Editing a minibinder against a Helicobacter pylori OmpA family protein

The target is a proteobacterial sortase system OmpA family protein from Helicobacter pylori, possibly a single domain of it. The binder is a 64-residue minibinder. Nothing here has been made or assayed: all structures and outcomes are computed.

Target sequence: MGLLAGPALAIFGALRAAEMEKKLENAKARYEEIRVRFEEAVVMIDQFQAIEKMAMYFTRQITKFDALFFSLSQEAIATMKKHHYDTSLYNQKEKDQLCVTVSTLSSLSAFLKVSIMDEHQKLNEKVQNVLILMRKQINALESGQKSRHYDVAMIQSNQTSLENL

Starting design: MKIKFTKEALEILGVPEEYIEIALEETKGLDPFAAIQLAFFYAKGEDEEAYKKFKKRILKNKKV

The two are predicted to dock like this:
Amino acid sequence: MGLLAGPALAIFGALRAAEMEKKLENAKARYEEIRVRFEEAVVMIDQFQAIEKMAMYFTRQITKFDALFFSLSQEAIATMKKHHYDTSLYNQKEKDQLCVTVSTLSSLSAFLKVSIMDEHQKLNEKVQNVLILMRKQINALESGQKSRHYDVAMIQSNQTSLENL
Amino acid sequence: MKIKFTKEALEILGVPEEYIEIALEETKGLDPFAAIQLAFFYAKGEDEEAYKKFKKRILKNKKV
């Protein structure tokens, strides 16, 4: 493995030279090159810090979504067993819960496909839109869980919007 | 309601790797609720007798 020490050490180590005039101009050019590279690194560090914060926020939202999906899937299993897997026996509320369960599964699958960085190692532009839809879905699911009444149309609309990103 | 499962969705649901492709094929064209139930059967590994009854009913009611 080549260390960056060789070229950087030659630059950092300040040249000791006999011919001062020409070497001074070369040293000035090298300092300017180092300064530009340093500024580029600072910008990159700021971008990675923003990406890190976004990744942490995404992980927290996915964790909430996973917990909601787990609860929904347990209820779905109970409904299926209650009716011995006969779909003609499901009432509208049970059908709504199953629809919401599948929409939540689809949302979770879509969220897990999102790349926080694009191919240029910058924050992916569509991440903000995905987050808006994630929050809308989480709010809709939490409201439905608390009230025992899911707004199926809104949940499906949010999922359709997510799939179109 | 229209349902189209993806490999990723079935993996999240818990369908074993060896059954992913079969589950994708068998859920195509089914009534939405039958498709959901079949996916859960592959993911949860239900009682074999319940599975046989469910499968027989799906085959009778399968859409074009």
């Amino acid at each position: 493995m080549g260390l960056l020490a060789g070229p950087a050490l030659a630059i950092f180590g300040a040249l000791r030279a006999a011919e001062m005039e020409k070497k001074l101009e070369n040293a000035k050019a090298r300092y300017e090159e180092i300064r530009v590279r340093f500024e580029e690194a600072v910008v990159m560090i700021d971008q990675f810090q923003a990406i890190e914060k976004m990744a942490m926020y995404f992980t927290r939202q996915i964790t909430k979504f996973d917990a909601l999906f787990f609860s929904l899937s347990q209820e779905a299993i109970a409904t299926m067993k209650k009716h011995h897997y006969d779909t003609s026996l499901y009432n509208q509320k049970e059908k709504d819960q199953l629809c919401v369960t599948v929409s939540t599964l689809s949302s979770l699958s879509a969220f897990l496909k999102v790349s926080i960085m694009d191919e240029h190692q910058k924050l992916n532009e569509k991440v903000q839109n995905v987050l808006i839809l994630m929050r809308k879905q989480i709010n809709a699911l939490e409201s439905g869980q608390k009230s025992r009444h899911y707004d199926v149309a809104m949940i499906q609309s949010n999922q359709t919007s997510l799939e179109n990103l | 309601m229209k349902i189209k499962f993806t490999k990723e969705a079935l993996e999240i649901l818990g369908v074993p790797e060896e059954y992913i492709e079969i589950a994708l094929e068998e859920t195509k064209g089914l009534d939405p609720f039958a498709a959901i139930q079949l996916a859960f059967f592959y993911a949860k590994g239900e009682d074999e007798e319940a599975y046989k009854k469910f499968k027989k009913r799906i085959l009778k009611n399968k859409k074009v």

The starting design sits against a largely helical surface, mainly through its helices 1 and 3. In helix 1, Ala9 and Ile12 lie on target Leu105. In helix 3, Phe33 and Ile36 cover target Leu98, Phe40 rests against target Ile77 and Met80, and Gln37 and Phe41 meet the target loop carrying Tyr85. Each candidate is built from the best design so far, called the working design, and compared with it.

1. After p.Ala9Gln + p.Gln37Glu, the binder is predicted to hold the target more tightly than the starting design does. Gln9 keeps alanine's contact with target Leu105 and is long enough to hydrogen-bond to target Ser106. Glu37 still lies against target Met80, Tyr85, Thr87 and Tyr90 and bonds to Tyr90, but, lacking an amide donor, loses the bond to the Tyr85 backbone. Binder Arg57 adds a bond to the backbone of target His84. The new bonds may outweigh the lost one. Both edits carry forward.

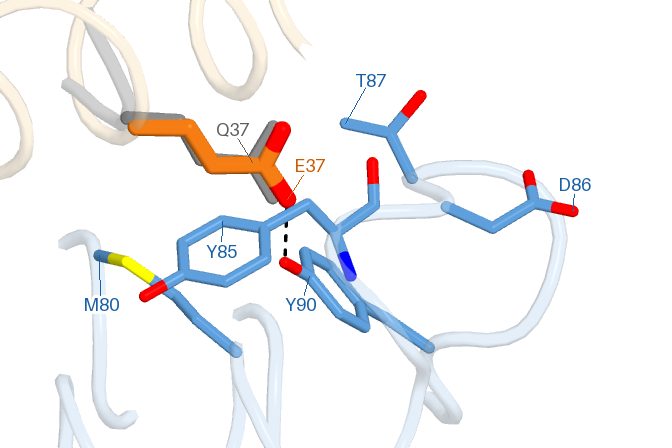
The p.Gln37Glu edit beside target Met80, Tyr85, Asp86, Thr87 and Tyr90, with the old side chain gray, the new one orange and target residues blue. Each close-up shows one of several predicted models, with close polar atoms joined by dashes; a bond that most other predictions lack is treated as absent in the text.

2. With p.Phe33Gln + p.Lys44Arg, predicted affinity falls sharply, and no reliable bound arrangement emerges. In the working design, Phe33 spreads its ring over target Thr87, Lys95, Leu98 and Cys99, while Lys44 leans on target Ile77. Arginine keeps the charge, so the likelier cost is a polar amide replacing a broad nonpolar face. Both edits are dropped.

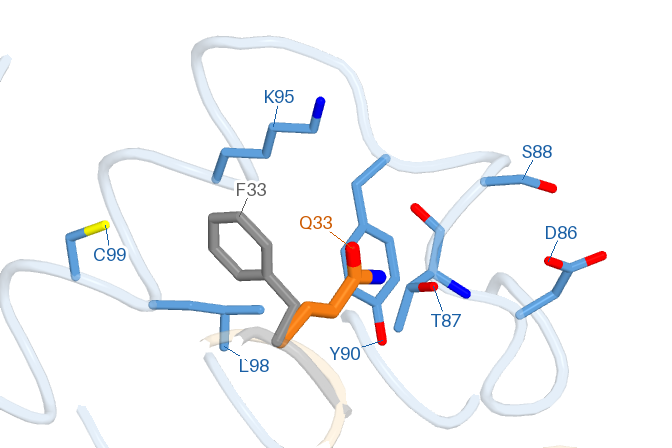
The p.Phe33Gln edit, overlaid on the working design's pose, near target Thr87, Tyr90, Lys95, Leu98 and Cys99.

3. The edits are p.Ala34Ile + p.Phe40Leu. Predicted affinity: much worse, with no dependable placement on the target. Phe40 had filled the space between target Ser73, Ala76, Ile77 and Met80, whereas Ala34 only grazed target Thr87. Leucine may underfill the first site, or branched isoleucine may crowd the second. Neither is kept.

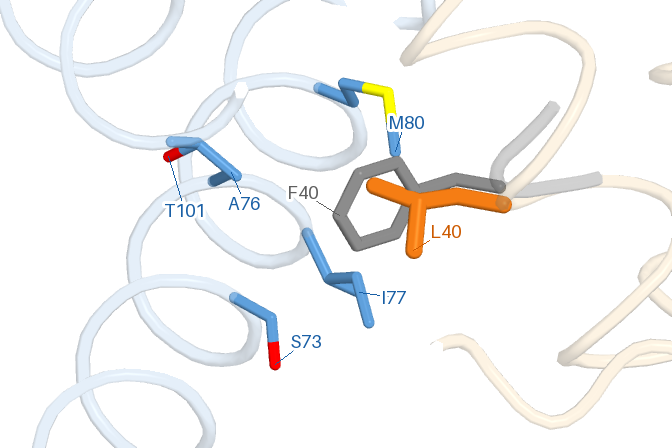
The p.Phe40Leu edit among target Ser73, Ala76, Ile77, Met80 and Thr101.

4. p.Gln9Leu + p.Glu37Asn: modelled binding deteriorates badly, and the binder's position becomes uncertain. Leucine cannot make the hydrogen bond that Gln9 makes to target Ser106. Asparagine, a carbon shorter than glutamate, may fall short of target Tyr90. Either loss could contribute, and the working design stands.

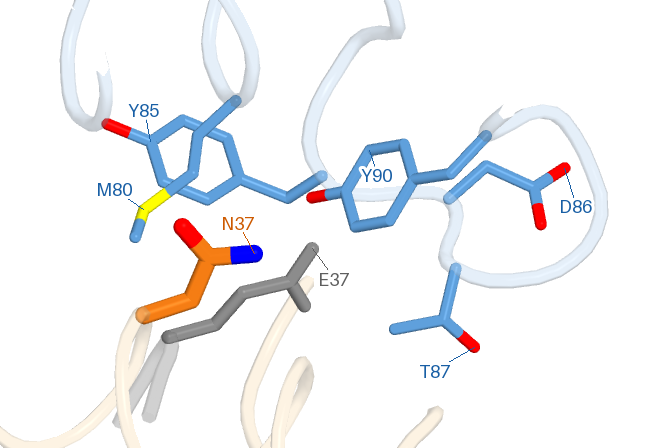
The p.Glu37Asn edit, overlaid on the working design's pose, near target Met80, Tyr85, Asp86, Thr87 and Tyr90.

5. Under evaluation is p.Phe41Leu + p.Ala50Pro, and the result is predicted to be a tighter binder than the working design. Leu41 contacts target Tyr85 as phenylalanine did, so a ring is not required here. Position 50, in helix 4, makes no lasting target contact as either residue. Binder Phe33 now reaches target Tyr90, and binder Ile58 reaches Tyr85, suggesting that the binder settles a little differently against the loop. Which edit does this is unresolved, and both carry forward.

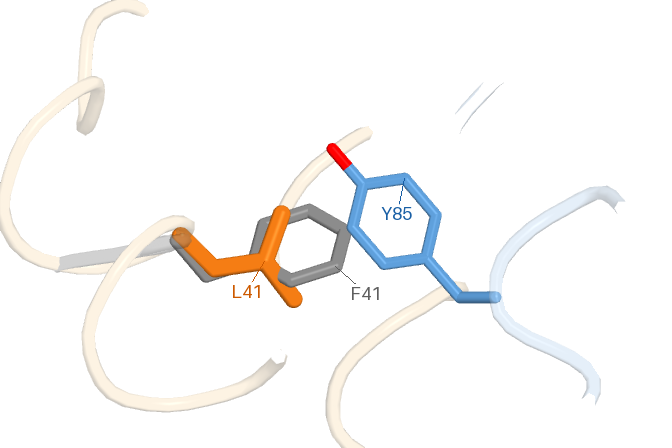
The p.Phe41Leu edit next to target Tyr85.

6. After p.Ala39Leu + p.Leu41Glu, the binder is expected to hold the target far more loosely, and no convincing complex forms in the model. Glutamate brings a charge to where Leu41 offered target Tyr85 a nonpolar surface. Ala39 had no persistent target contact, so any harm from leucine there is probably indirect, perhaps through crowding within the binder. The pair is discarded.

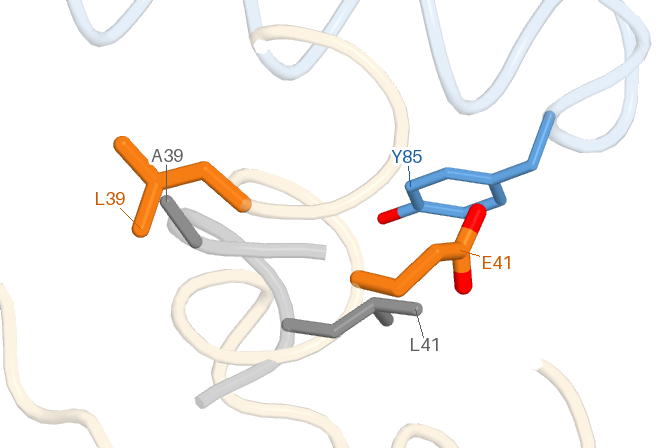
The p.Leu41Glu and p.Ala39Leu edits, overlaid on the working design's pose, with target Tyr85.

7. With p.Gln9Glu + p.Tyr19Lys, predicted affinity rises. Glu9 retains the contact with target Leu105 and the hydrogen bond to Ser106, and now also nestles against that serine. A carboxylate is a good acceptor for a hydroxyl, which may help. Binder Phe5 gains contact with Leu105, while binder Ile58 leaves target Tyr85. Position 19, in helix 2, stays clear of the interface, though an indirect contribution remains possible. Both edits join the working design.

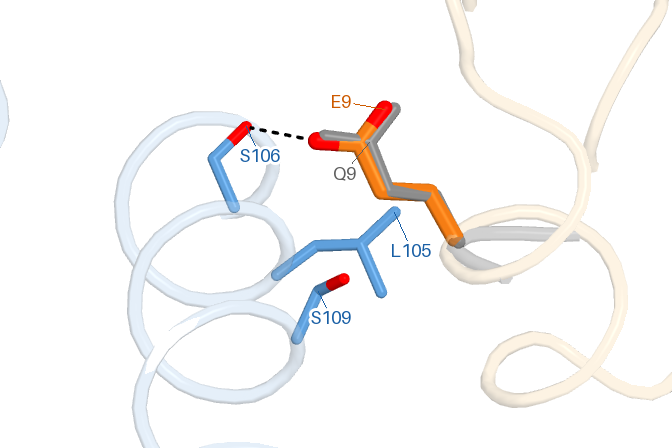
The p.Gln9Glu edit beside target Leu105, Ser106 and Ser109.

8. The edits are p.Glu8Arg + p.Phe40Tyr. Predicted affinity: greatly reduced, without a trustworthy pose. Glu8 lay against target Lys113, where arginine would bring positive charges together. Tyrosine adds a hydroxyl to the ring that lay on target Ser73, Ile77 and Met80, where it may lack room or a bonding partner. Neither edit is retained.

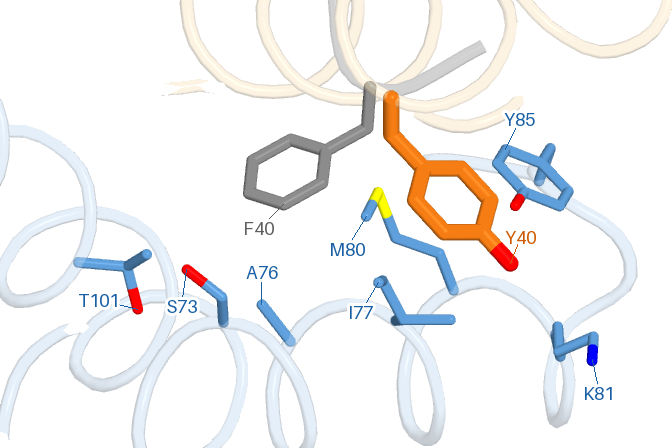
The p.Phe40Tyr edit, overlaid on the working design's pose, near target Ser73, Ala76, Ile77, Met80, Lys81 and Tyr85.

9. p.Phe5Tyr + p.Leu13Met: computed binding deteriorates greatly. Tyr5, in the loop before helix 1, keeps contact with target Leu105. Met13 rests on Leu105 too, where leucine only brushed it and target Phe69, and binder Ile12 gains Phe69. However, Glu9 no longer nestles against target Ser106, and Phe33 and Glu37 lose their packing with target Tyr90. This suggests a shifted fit, but hardly explains so large a drop. The working design is unchanged.

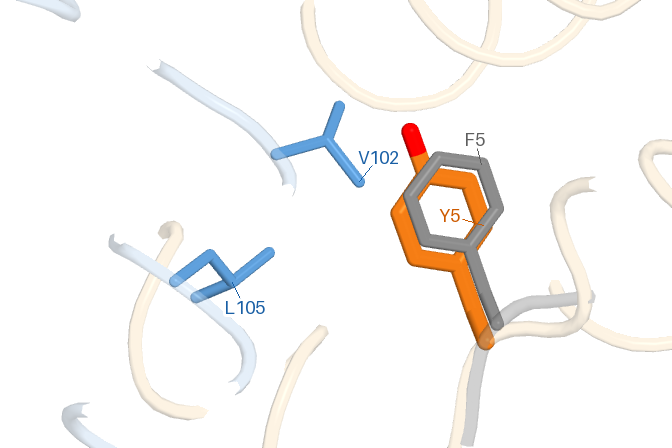
The p.Phe5Tyr edit beside target Val102 and Leu105.

10. Under evaluation is p.Phe33Leu + p.Phe40Glu, which gives a much looser predicted binder. Leu33 keeps target Thr87, Lys95 and Leu98 but loses Tyr90 and Cys99. Glu40 trades target Ser73 for Tyr85 and sets a charge against nonpolar Ile77 and Met80. Other contacts loosen, including binder Met1 on Cys99. Gains in helix 1, among them a salt bridge from Glu8 to target Lys113, apparently cannot offset losing both rings. The edits are dropped.

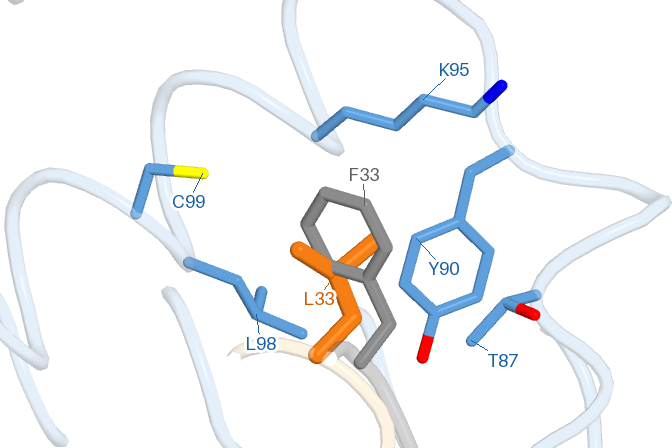
The p.Phe33Leu edit among target Thr87, Tyr90, Lys95, Leu98 and Cys99.

11. After p.Ile36Phe + p.Glu37His, the binder is predicted to hold on far more loosely, with no well-defined bound position. Ile36 fitted against target Leu98 and Val102, and Glu37 hydrogen-bonded to target Tyr90. Adjacent rigid rings may be too bulky for this central stretch, and histidine may not reproduce the bond. Neither edit carries forward.

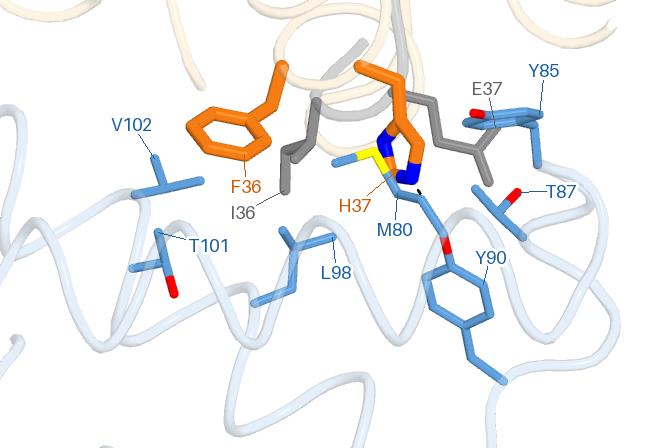
The p.Glu37His and p.Ile36Phe edits near target Met80, Tyr85, Thr87, Tyr90, Leu98, Thr101 and Val102.

12. With p.Ile36Val + p.Arg57Pro, modelled affinity falls. Val36 preserves the contacts with target Leu98 and Val102. Pro57 loses arginine's hydrogen bonds to the backbone of target His84 and Tyr85, and may also distort helix 4. Packing on target Tyr90 and Tyr85 thins, and binder Glu9 approaches the like charge of target Glu163. The weakened grip on the loop is the more visible cause. The working design stays.

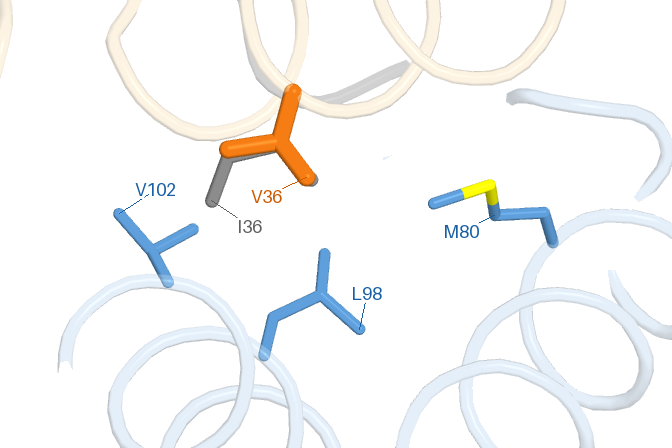
The p.Ile36Val edit beside target Met80, Leu98 and Val102.

13. The edits are p.Leu41Gly + p.Phe54His. Predicted affinity: worse. Glycine has no side chain to lay on target Tyr85. In helix 4, Phe54 covered target His84 and Tyr85; histidine keeps Tyr85 and bonds to its backbone, but gives up His84. Binder Phe33 and Glu37 also lose packing with target Tyr90. New polar contacts, including binder Glu46 with target Lys81, seem not to repay the lost nonpolar cover. Both edits are set aside.

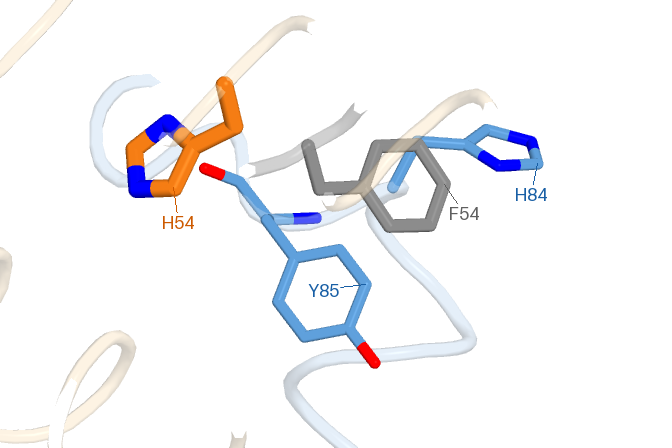
The p.Phe54His edit beside target His84 and Tyr85.

14. p.Leu13Phe + p.Ile36Glu: predicted binding deteriorates steeply, and the model cannot place the binder with confidence. Glu36 would press a carboxylate against target Leu98 and Val102, which cannot replace the water it sheds. Phe13 adds bulk where leucine only skimmed target Phe69 and Leu105. The buried charge is the clearer suspect. Neither edit is adopted.

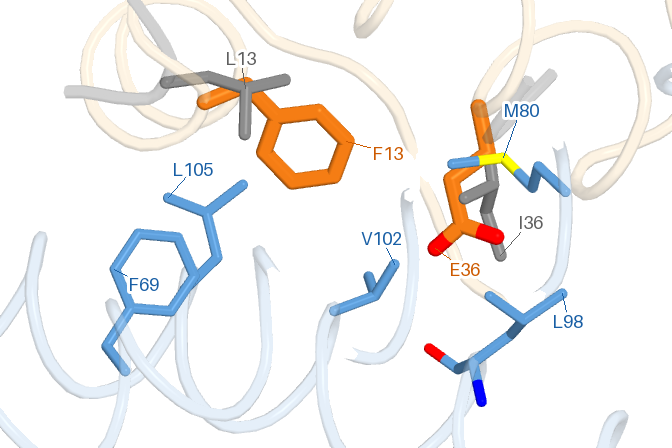
The p.Ile36Glu and p.Leu13Phe edits, overlaid on the working design's pose, near target Phe69, Met80, Leu98, Val102 and Leu105.

15. Under evaluation is p.Leu13Ile + p.Ile36Phe, and the computed result is a far looser binder with an uncertain pose. Phe36 accompanies the same outcome as in candidate 11, with a different partner, strengthening the inference that a ring fits poorly against target Leu98 and Val102. Isoleucine's branching near the backbone could also disturb helix 1. The working design remains.

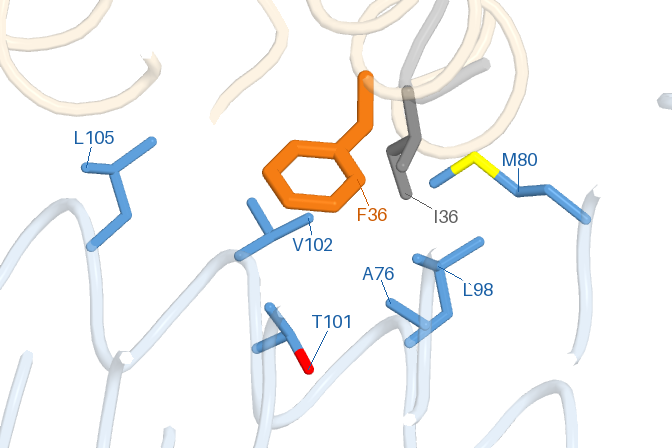
The p.Ile36Phe edit among target Ala76, Met80, Leu98, Thr101, Val102 and Leu105.

16. After p.Ile12Ala + p.Leu41Glu, the binder is expected to hold the target much more loosely, and no credible docking results. Ile12 spanned target Leu105, Leu108, Ser109 and Leu112, a patch that alanine's methyl could scarcely cover. Glu41 again brings charge to target Tyr85, as in candidate 6, so the loss cannot be assigned to position 12 alone. Both edits are dropped.

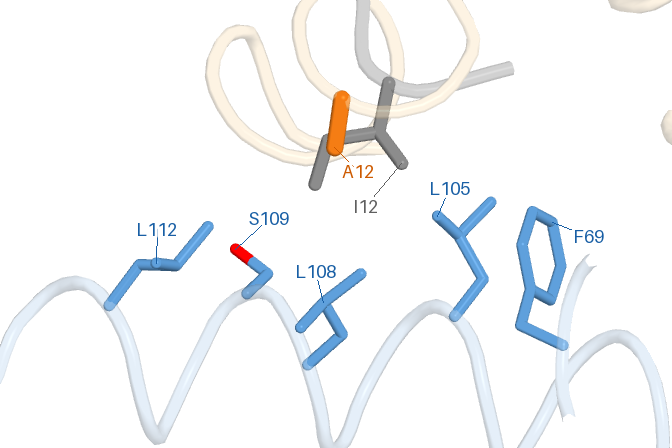
The p.Ile12Ala edit among target Phe69, Leu105, Leu108, Ser109 and Leu112.

The best design overall is candidate 7, which differs from the start by p.Ala9Glu + p.Tyr19Lys + p.Gln37Glu + p.Phe41Leu + p.Ala50Pro. It is predicted to bind far better than the starting design, and its interface is modelled with confidence.

Final design: MKIKFTKEELEILGVPEEKIEIALEETKGLDPFAAIELAFLYAKGEDEEPYKKFKKRILKNKKV

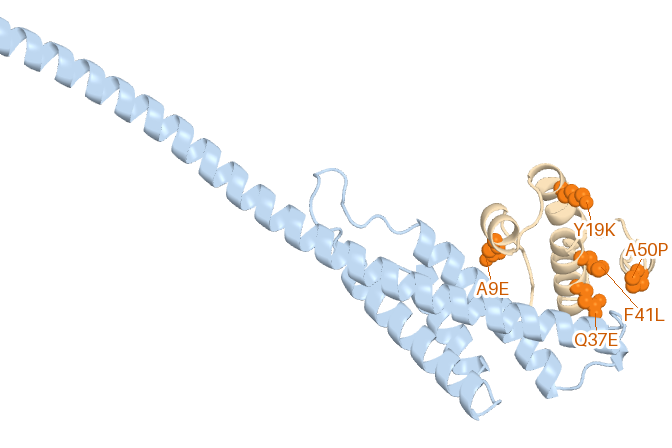
The whole final complex, with the target pale blue, the binder pale orange and the side chains that differ from the start as orange spheres.

Because every candidate pairs its edits, the preferences at single positions are inferences. The predictions favor a nonpolar core: phenylalanine at binder position 33 over target Leu98 and Cys99, phenylalanine at 40 against target Ile77 and Met80, a compact branched side chain at 36 on target Leu98 and Val102, and isoleucine at 12 along target Leu105 to Leu112. Around that core they favor glutamate at 9 for target Ser106, at 37 for target Tyr90 and at 8 beside target Lys113. The target's His84–Tyr85 loop appears best served by leucine at 41, phenylalanine at 54 and arginine at 57 bonding to its backbone.

The predictions argue against charge at 36, 40 or 41, a ring at 36, added hydroxyls on Phe5 or Phe40, and positive charge facing target Lys113. They also favor leaving Leu13 alone, and avoiding any shrinking of the core side chains or stripping of contacts from the target's Tyr85 loop.